Scientist: The target is a putative endodeoxyribonuclease from Citrobacter sp. Ca226.

Target sequence: MTEDKRGATVYRVVPVPKPRQTQRDRWAKRPIVLRYRAYRDTIEALKIQIPDGGAWIIFIVPMPASWSGKKKERHDGKPHQQRPDLDNYLKGFLDAIRRIDDSRVWDIHPTKLWGHKGQIIIYRDKNK

Starting binder: NLLSLVREFMSVPQGRRALRRYARQQGRDPAVLLREFRRSANAFRTFLLQVEYALEEEGEAAAQ

In silico complex, binder last:
Amino acid sequence: MTEDKRGATVYRVVPVPKPRQTQRDRWAKRPIVLRYRAYRDTIEALKIQIPDGGAWIIFIVPMPASWSGKKKERHDGKPHQQRPDLDNYLKGFLDAIRRIDDSRVWDIHPTKLWGHKGQIIIYRDKNK
Amino acid sequence: NLLSLVREFMSVPQGRRALRRYARQQGRDPAVLLREFRRSANAFRTFLLQVEYALEEEGEAAAQ
């Protein structure tokens, strides 16, 4: 965990979306379910706090190992525009931080991007 | 619990095959990787993500 000069906090954790309820193949579902269990323990232990409004939460999703070096270079830092959905990443994160009063959260800005290493970056600056 | 999750994944042939495939791709010894997974939730989750990516690729190929 590190902090940027501009108020960003960087957690070196691979983001994990909340698993979808419908699954045709139990084997295909197994990796995401196991990842989610481990992720929840890790995130909870970090004691992450977010404000009721204005948080910008950036999910840096690791690029597939199967991609060529050129494909990875092209996508590094770019929008992650495939499954899993952004709302599942947000839902998984919010569930994992175990916030006491979720109903007070009125404004969040989630983003998912490709990167070489998994990260969750949070900007909490509430200045106008 | 990380140890129980690793054990659960490796308890089936598909999980063990996935480990061997990942090890080949990384140019690493499967036994060394397995020890790493037992010590690092982040390493295990990264491995599982690559398994998910591989399964997605297989599903796309099968759909063709």
């Amino acid at each position: 965990m590190t902090e940027d000069k501009r108020g960003a906090t960087v957690y070196r954790v691979v983001p994990v979306p909340k698993p979808r309820q419908t699954q045709r193949d139990r084997w295909a579902k197994r990796p995401i379910v196991l990842r989610y269990r481990a992720y929840r323990d890790t995130i909870e232990a970090l004691k992450i706090q977010i404000p009721d409004g204005g948080a910008w939460i950036i999910f840096i999703v690791p690029m597939p190992a199967s991609w060529s070096g050129k494909k990875k270079e092209r996508h590094d830092g770019k929008p992650h525009q495939q499954r899993p959905d952004l709302d599942n990443y947000l839902k998984g994160f919010l569930d994992a931080i175990r916030r006491i009063d979720d109903s007070r959260v009125w404004d969040i800005h989630p983003t998912k991007l490709w990167g070489h290493k998994g990260q969750i970056i949070i900007y909490r600056d509430k200045n106008k | 619990n990380l140890l129980s999750l690793v054990r659960e994944f490796m308890s089936v042939p598909q999980g063990r095959r996935a480990l061997r495939r990942y090890a080949r791709q990384q140019g690493r010894d499967p036994a060394v990787l397995l020890r790493e997974f037992r010590r690092s939730a982040n390493a295990f989750r990264t491995f599982l993500l690559q398994v998910e990516y591989a399964l997605e690729e297989e599903g796309e190929a099968a759909a063709q």

Every structure and outcome here is a computed prediction rather than an assay measurement.

What's the verdict on the binder mutations L48F+Q50N?

Colleague: Unfavourable, with far weaker predicted binding. In the starting binder's fourth helix, L48 nestles against target P31, L34 and R35, while Q50 hydrogen-bonds to the backbone of target A65. The candidate has no reliable placement. Phenylalanine may be too bulky, or asparagine too short.

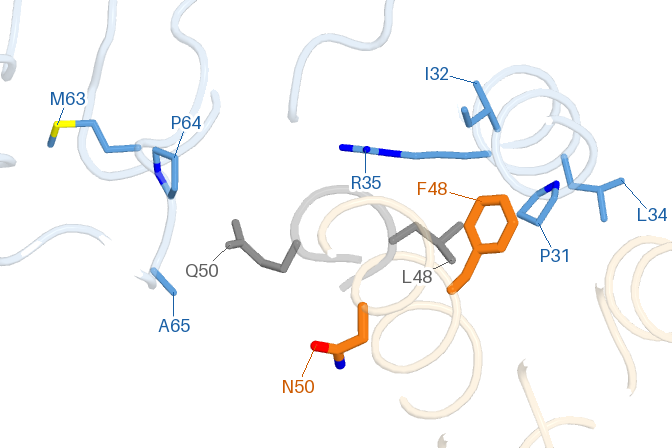
L48F+Q50N near target P31, L34, R35 and A65, with old side chains gray, new ones orange and target residues blue. These views use one predicted model apiece and draw its polar contacts as dashes; some don't hold up in repeat predictions, and the text doesn't count them.

Scientist: Is E8M+F9L better, worse or the same?

Colleague: Far worse, by prediction. In the starting binder's first helix, E8 forms a salt bridge with target R37, and F9 rests on target P31 and L34. Losing the charge and the ring could loosen that helix, but the new arrangement is too uncertain to tell.

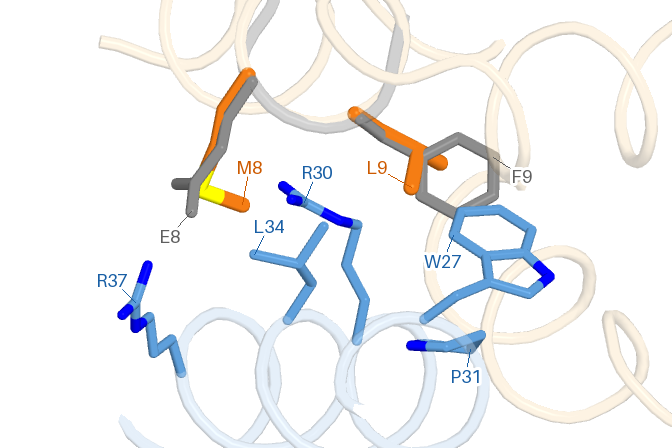
E8M+F9L laid onto the earlier design's pose, beside target P31, L34 and R37.

Scientist: Consider E52F+Y53T. Does it raise, lower or preserve binding?

Colleague: It lowers predicted binding sharply, leaving no dependable docking. Binder E52 pairs with target R35, and binder Y53 hydrogen-bonds to the backbone of target P62 while lying against P64. Phenylalanine cannot make the salt bridge, and threonine probably lacks tyrosine's reach.

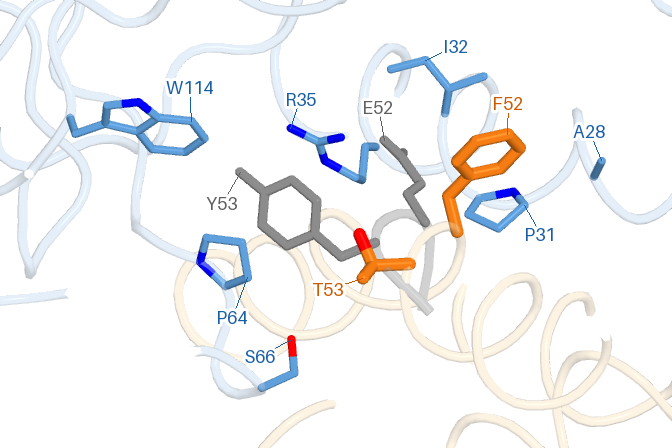
E52F+Y53T laid onto the earlier design's pose, beside target I32, R35 and P64.

Scientist: If F9V+Q25N were made, would binding suffer?

Colleague: Yes, predicted binding suffers badly, and no clear complex emerges. Binder Q25, in the second helix, has no lasting target contact to lose. Shrinking the ring that covers target P31 and L34 seems the likelier cause, though the mutations aren't separated.

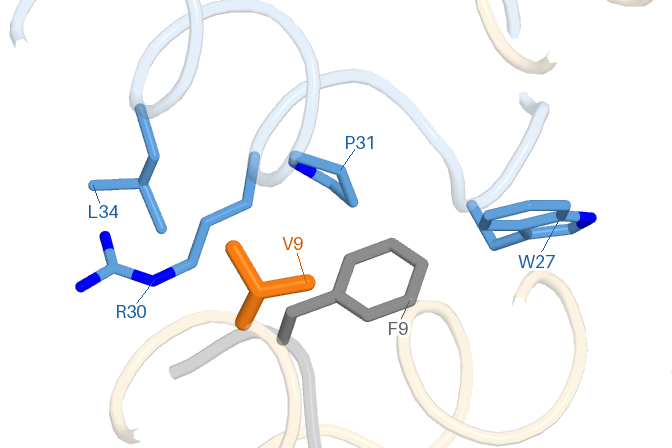
F9V beside target W27, R30, P31 and L34.

Scientist: Is Q26R+R45Q predicted to strengthen or weaken binding?

Colleague: Predicted to strengthen it greatly, so this candidate becomes the incumbent. In the fourth helix, R45 leans on target A38. Its replacement, Q45, meets target V14 and hydrogen-bonds to both the side chain and backbone of target R35. Removing a positive charge near that arginine plausibly helps. Binder Q50 also gains a hydrogen bond to the backbone of target M63. Binder R26, in the second helix, only grazes target A65, but may contribute.

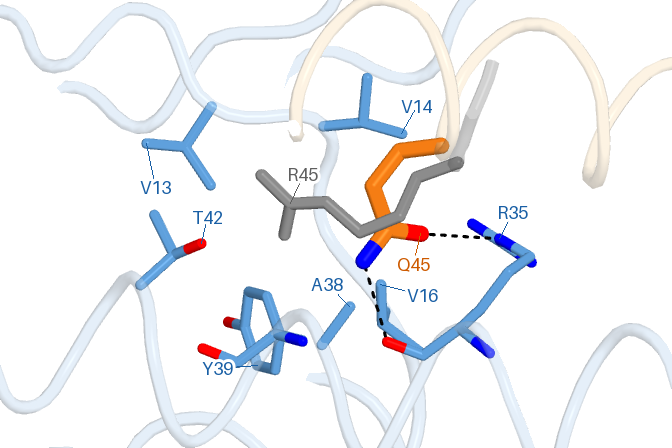
R45Q among target V14, R35, A38 and Y39.

Scientist: With both carried forward, what's the verdict on L49I+E57N?

Colleague: Unfavourable, with much weaker modelled binding. Binder L49 spans target R35 and P62, whereas I49 reaches only R35. Further along the fourth helix, N57 loses the hydrogen bond E57 makes to target S66. Binder Q45 also lets go of target R35, suggesting that the disturbance spreads.

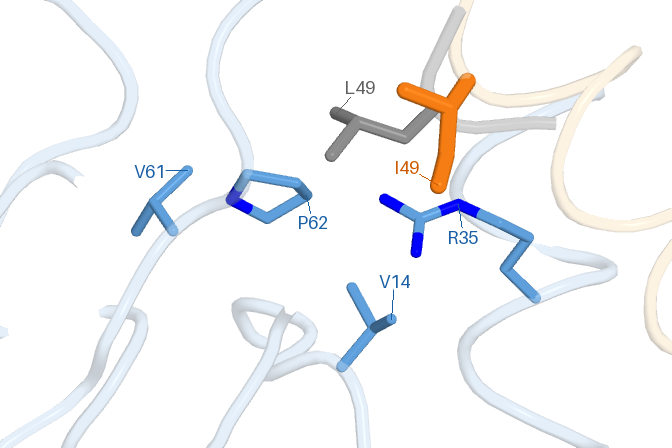
L49I beside target V14, R35, V61 and P62.

Scientist: Is Q45F+Y53E better than the incumbent, worse or the same?

Colleague: Worse, in the prediction. Binder F45 lies against target R35 and A38 without glutamine's hydrogen bonds. Binder E53 still touches target P64 but loses the bond to the P62 backbone. Binder L5 and L49 shed contacts too, so the fit appears to loosen broadly.

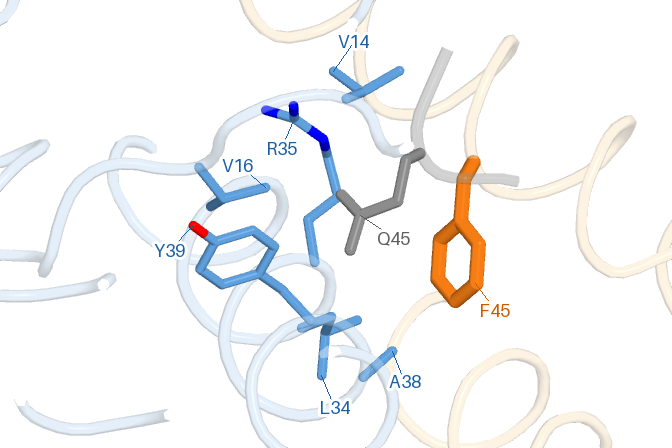
Q45F beside target V14, R35, A38 and Y39.

Scientist: Consider E8L+L48F. Does it raise, lower or preserve binding?

Colleague: It lowers computed binding steeply. Binder L8 touches target R30 and P31, with the salt bridge to R37 gone. Binder F48 trades target L34 for I32, and binder L5 slides from target R37 and A38 to L34 and R35. The first helix seems to slip out of register.

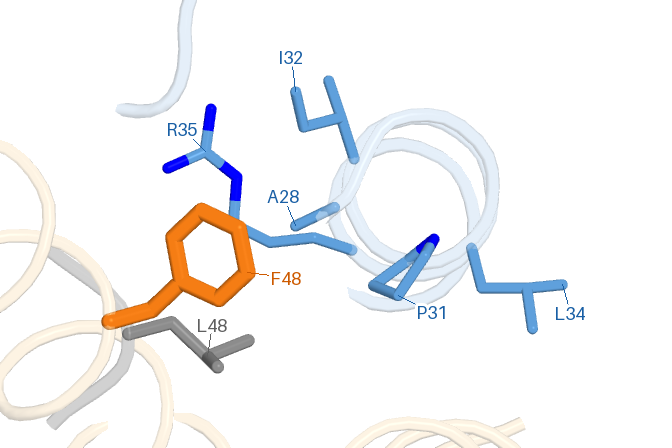
L48F against target P31, I32, L34 and R35.

Scientist: Would binding suffer with L5M+A41H?

Colleague: Yes, it's predicted to suffer heavily. In the first helix, M5 keeps leucine's contact with target A38 but exchanges R37 for L34. In the fourth, A41 brushes target T42, and H41 brushes target A38 instead. These modest shifts don't explain so large a loss.

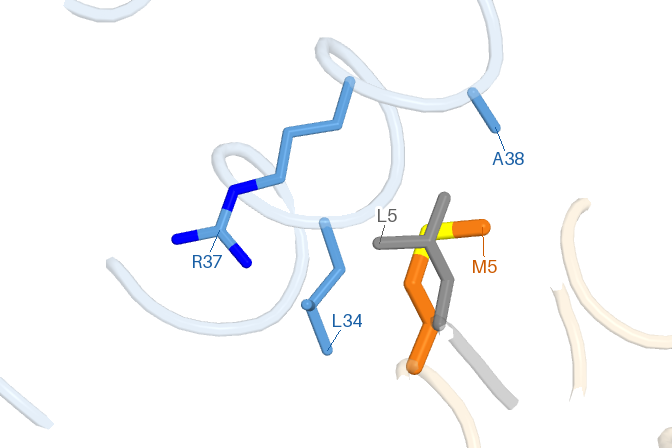
L5M beside target L34, R37 and A38.

Scientist: Is L49H+Q50A predicted to strengthen or weaken binding?

Colleague: Predicted to weaken it greatly. Alanine gives up binder Q50's hydrogen bonds to the backbone of target M63 and A65, probably releasing that loop. Binder H49 still meets target R35 and P62, though a polar ring may suit the spot less well than leucine.

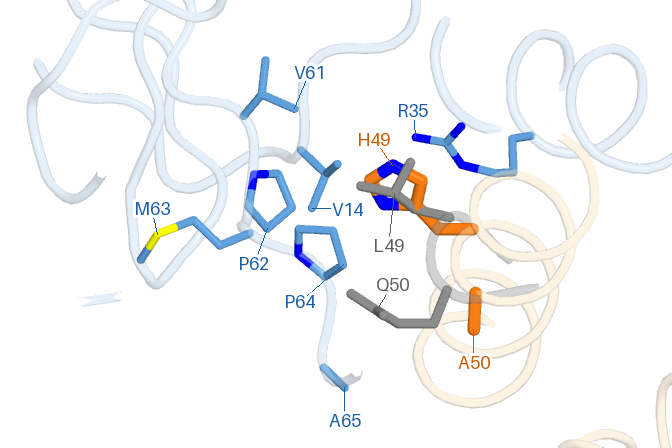
L49H+Q50A near target R35, P62, M63 and A65.

Scientist: What's the verdict on Q14K+E57F?

Colleague: Unfavourable, with far weaker binding expected. In the second helix, K14 touches target W27 as glutamine does. Binder F57 loses the hydrogen bond to target S66 and finds no stable replacement. That loss may matter, though it hardly accounts for the whole drop.

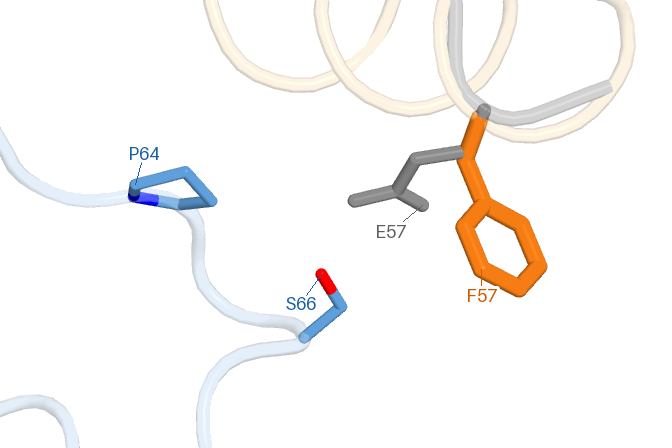
E57F near target P64 and S66.

Scientist: Is F9M+L48I better, worse or the same?

Colleague: Predicted to be far worse, with no trustworthy placement. The incumbent's F9 sits against target W27, R30 and L34, and its L48 against target P31, L34 and R35. Both replacements remain hydrophobic, which suggests that this patch also demands particular shapes.

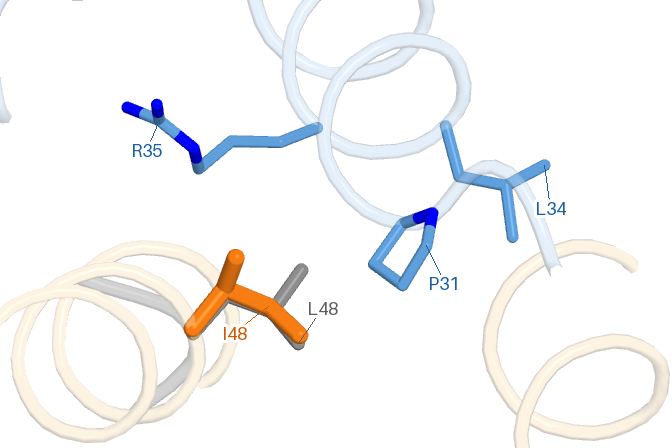
L48I beside target P31, L34 and R35.

Scientist: Consider F9Y+Q45M. Does it raise, lower or preserve binding?

Colleague: It raises predicted binding, and both mutations join the incumbent. Binder M45 gives up glutamine's hydrogen bonds and lies along target R35, A38 and Y39, where a flexible nonpolar chain may fit well. Binder Y9 keeps target L34 and swaps W27 and R30 for P31. Binder N42 also picks up target V13. Neither mutation can take sole credit.

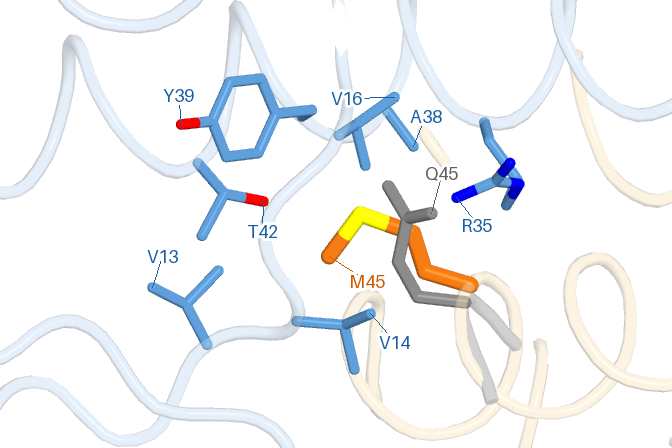
Q45M among target V13, R35, A38 and Y39.

Scientist: If N42Y+L48Y were made, would binding suffer?

Colleague: Yes, severely in the prediction, which cannot settle where the candidate sits. The incumbent's N42, in the fourth helix, touches target V13 and hydrogen-bonds to the V14 backbone, while its L48 fits against target P31, L34 and R35. Tyrosine could overcrowd either site.

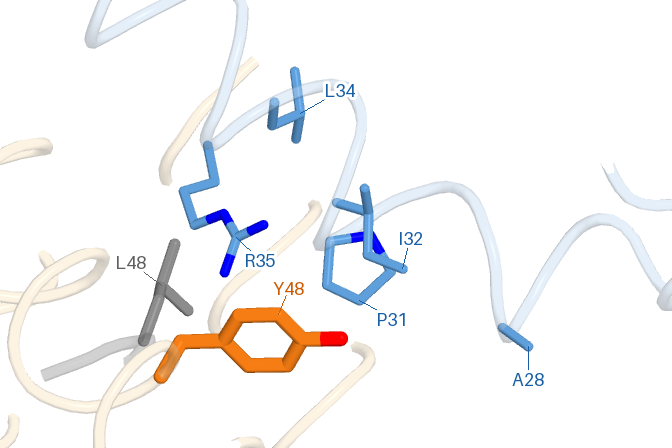
L48Y beside target P31, I32, L34 and R35.

Scientist: Is N42E+M45Q predicted to strengthen or weaken binding?

Colleague: Predicted to weaken it. Binder E42 gains a salt bridge with target R12 but leaves V13 and the V14 backbone. Binder Q45 recovers its hydrogen bonds to target R35 but leaves A38 and Y39. The new polar contacts apparently don't repay what is lost.

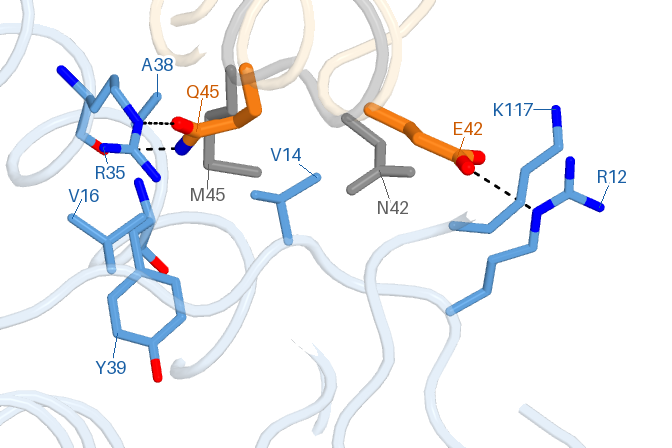
N42E+M45Q near target R12, V14, R35 and Y39.

Scientist: What's the verdict on Y9I+V12M?

Colleague: Unfavourable, with weaker computed binding. Binder I9 keeps target L34 but exchanges P31 for W27. In a binder loop, V12 touches target K29, whereas M12 meets target W27 and R30. Losing the aromatic ring may be the cost, although the loop mutation could share the blame.

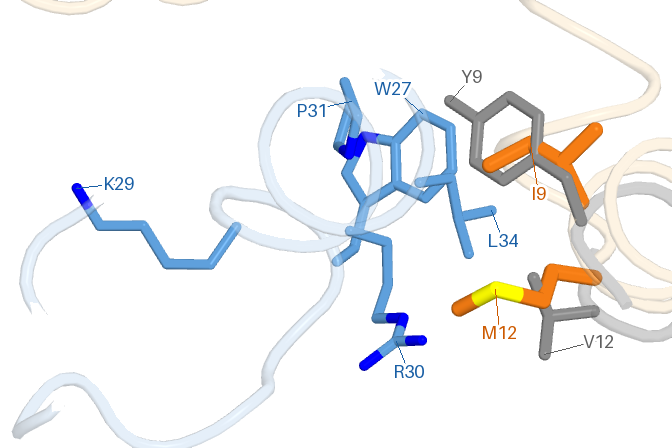
Y9I+V12M beside target W27, K29, R30, P31 and L34.

Scientist: Is R26M+L49E better, worse or the same?

Colleague: Far worse, as modelled. Binder position 26 skims target A65 either way, and binder E49 touches target R35 and P62 just as leucine does, so the contacts alone don't explain it. Glutamate forms no salt bridge here, and partly burying an unpaired charge may be expensive.

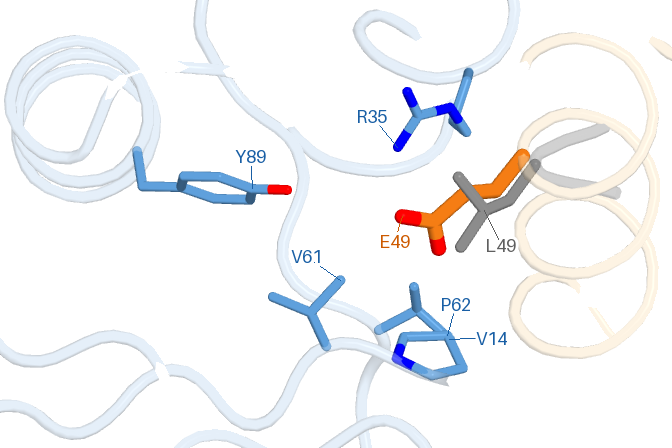
L49E among target V14, R35, V61, P62 and Y89.

Scientist: Which design is best overall?

Colleague: The one carrying F9Y+Q26R+R45M relative to the start. It has a confidently modelled interface and far better predicted binding than the starting binder.

Final sequence: NLLSLVREYMSVPQGRRALRRYARQRGRDPAVLLREFRRSANAFMTFLLQVEYALEEEGEAAAQ

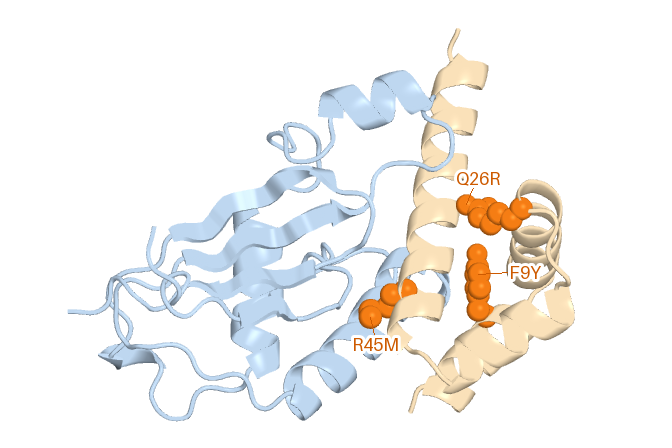
The whole final complex, with the target pale blue, the binder pale orange and side chains that differ from the start as orange spheres.

Scientist: What does this target want from a binder?

Colleague: The mutations come in pairs, so preferences at single positions are inferences. The predictions favour closely fitted nonpolar side chains along the target helix from P31 to Y39: leucine at binder positions 5, 48 and 49, an aromatic ring at 9, and an uncharged, flexible chain at 45, with methionine in the best combination.

Around that core, they favour keeping the polar anchors. Binder E8 and E52 pair with target R37 and R35, respectively. Binder N42 bonds to the target backbone at V14, binder Q50 and Y53 hold the backbone of the target's P62 to A65 loop, and binder E57 reaches target S66.

They disfavour candidates that put rings or isoleucine at binder position 48, place isoleucine, histidine or glutamate at 49, remove the ring at 9, or trade those anchors for shorter or greasier side chains.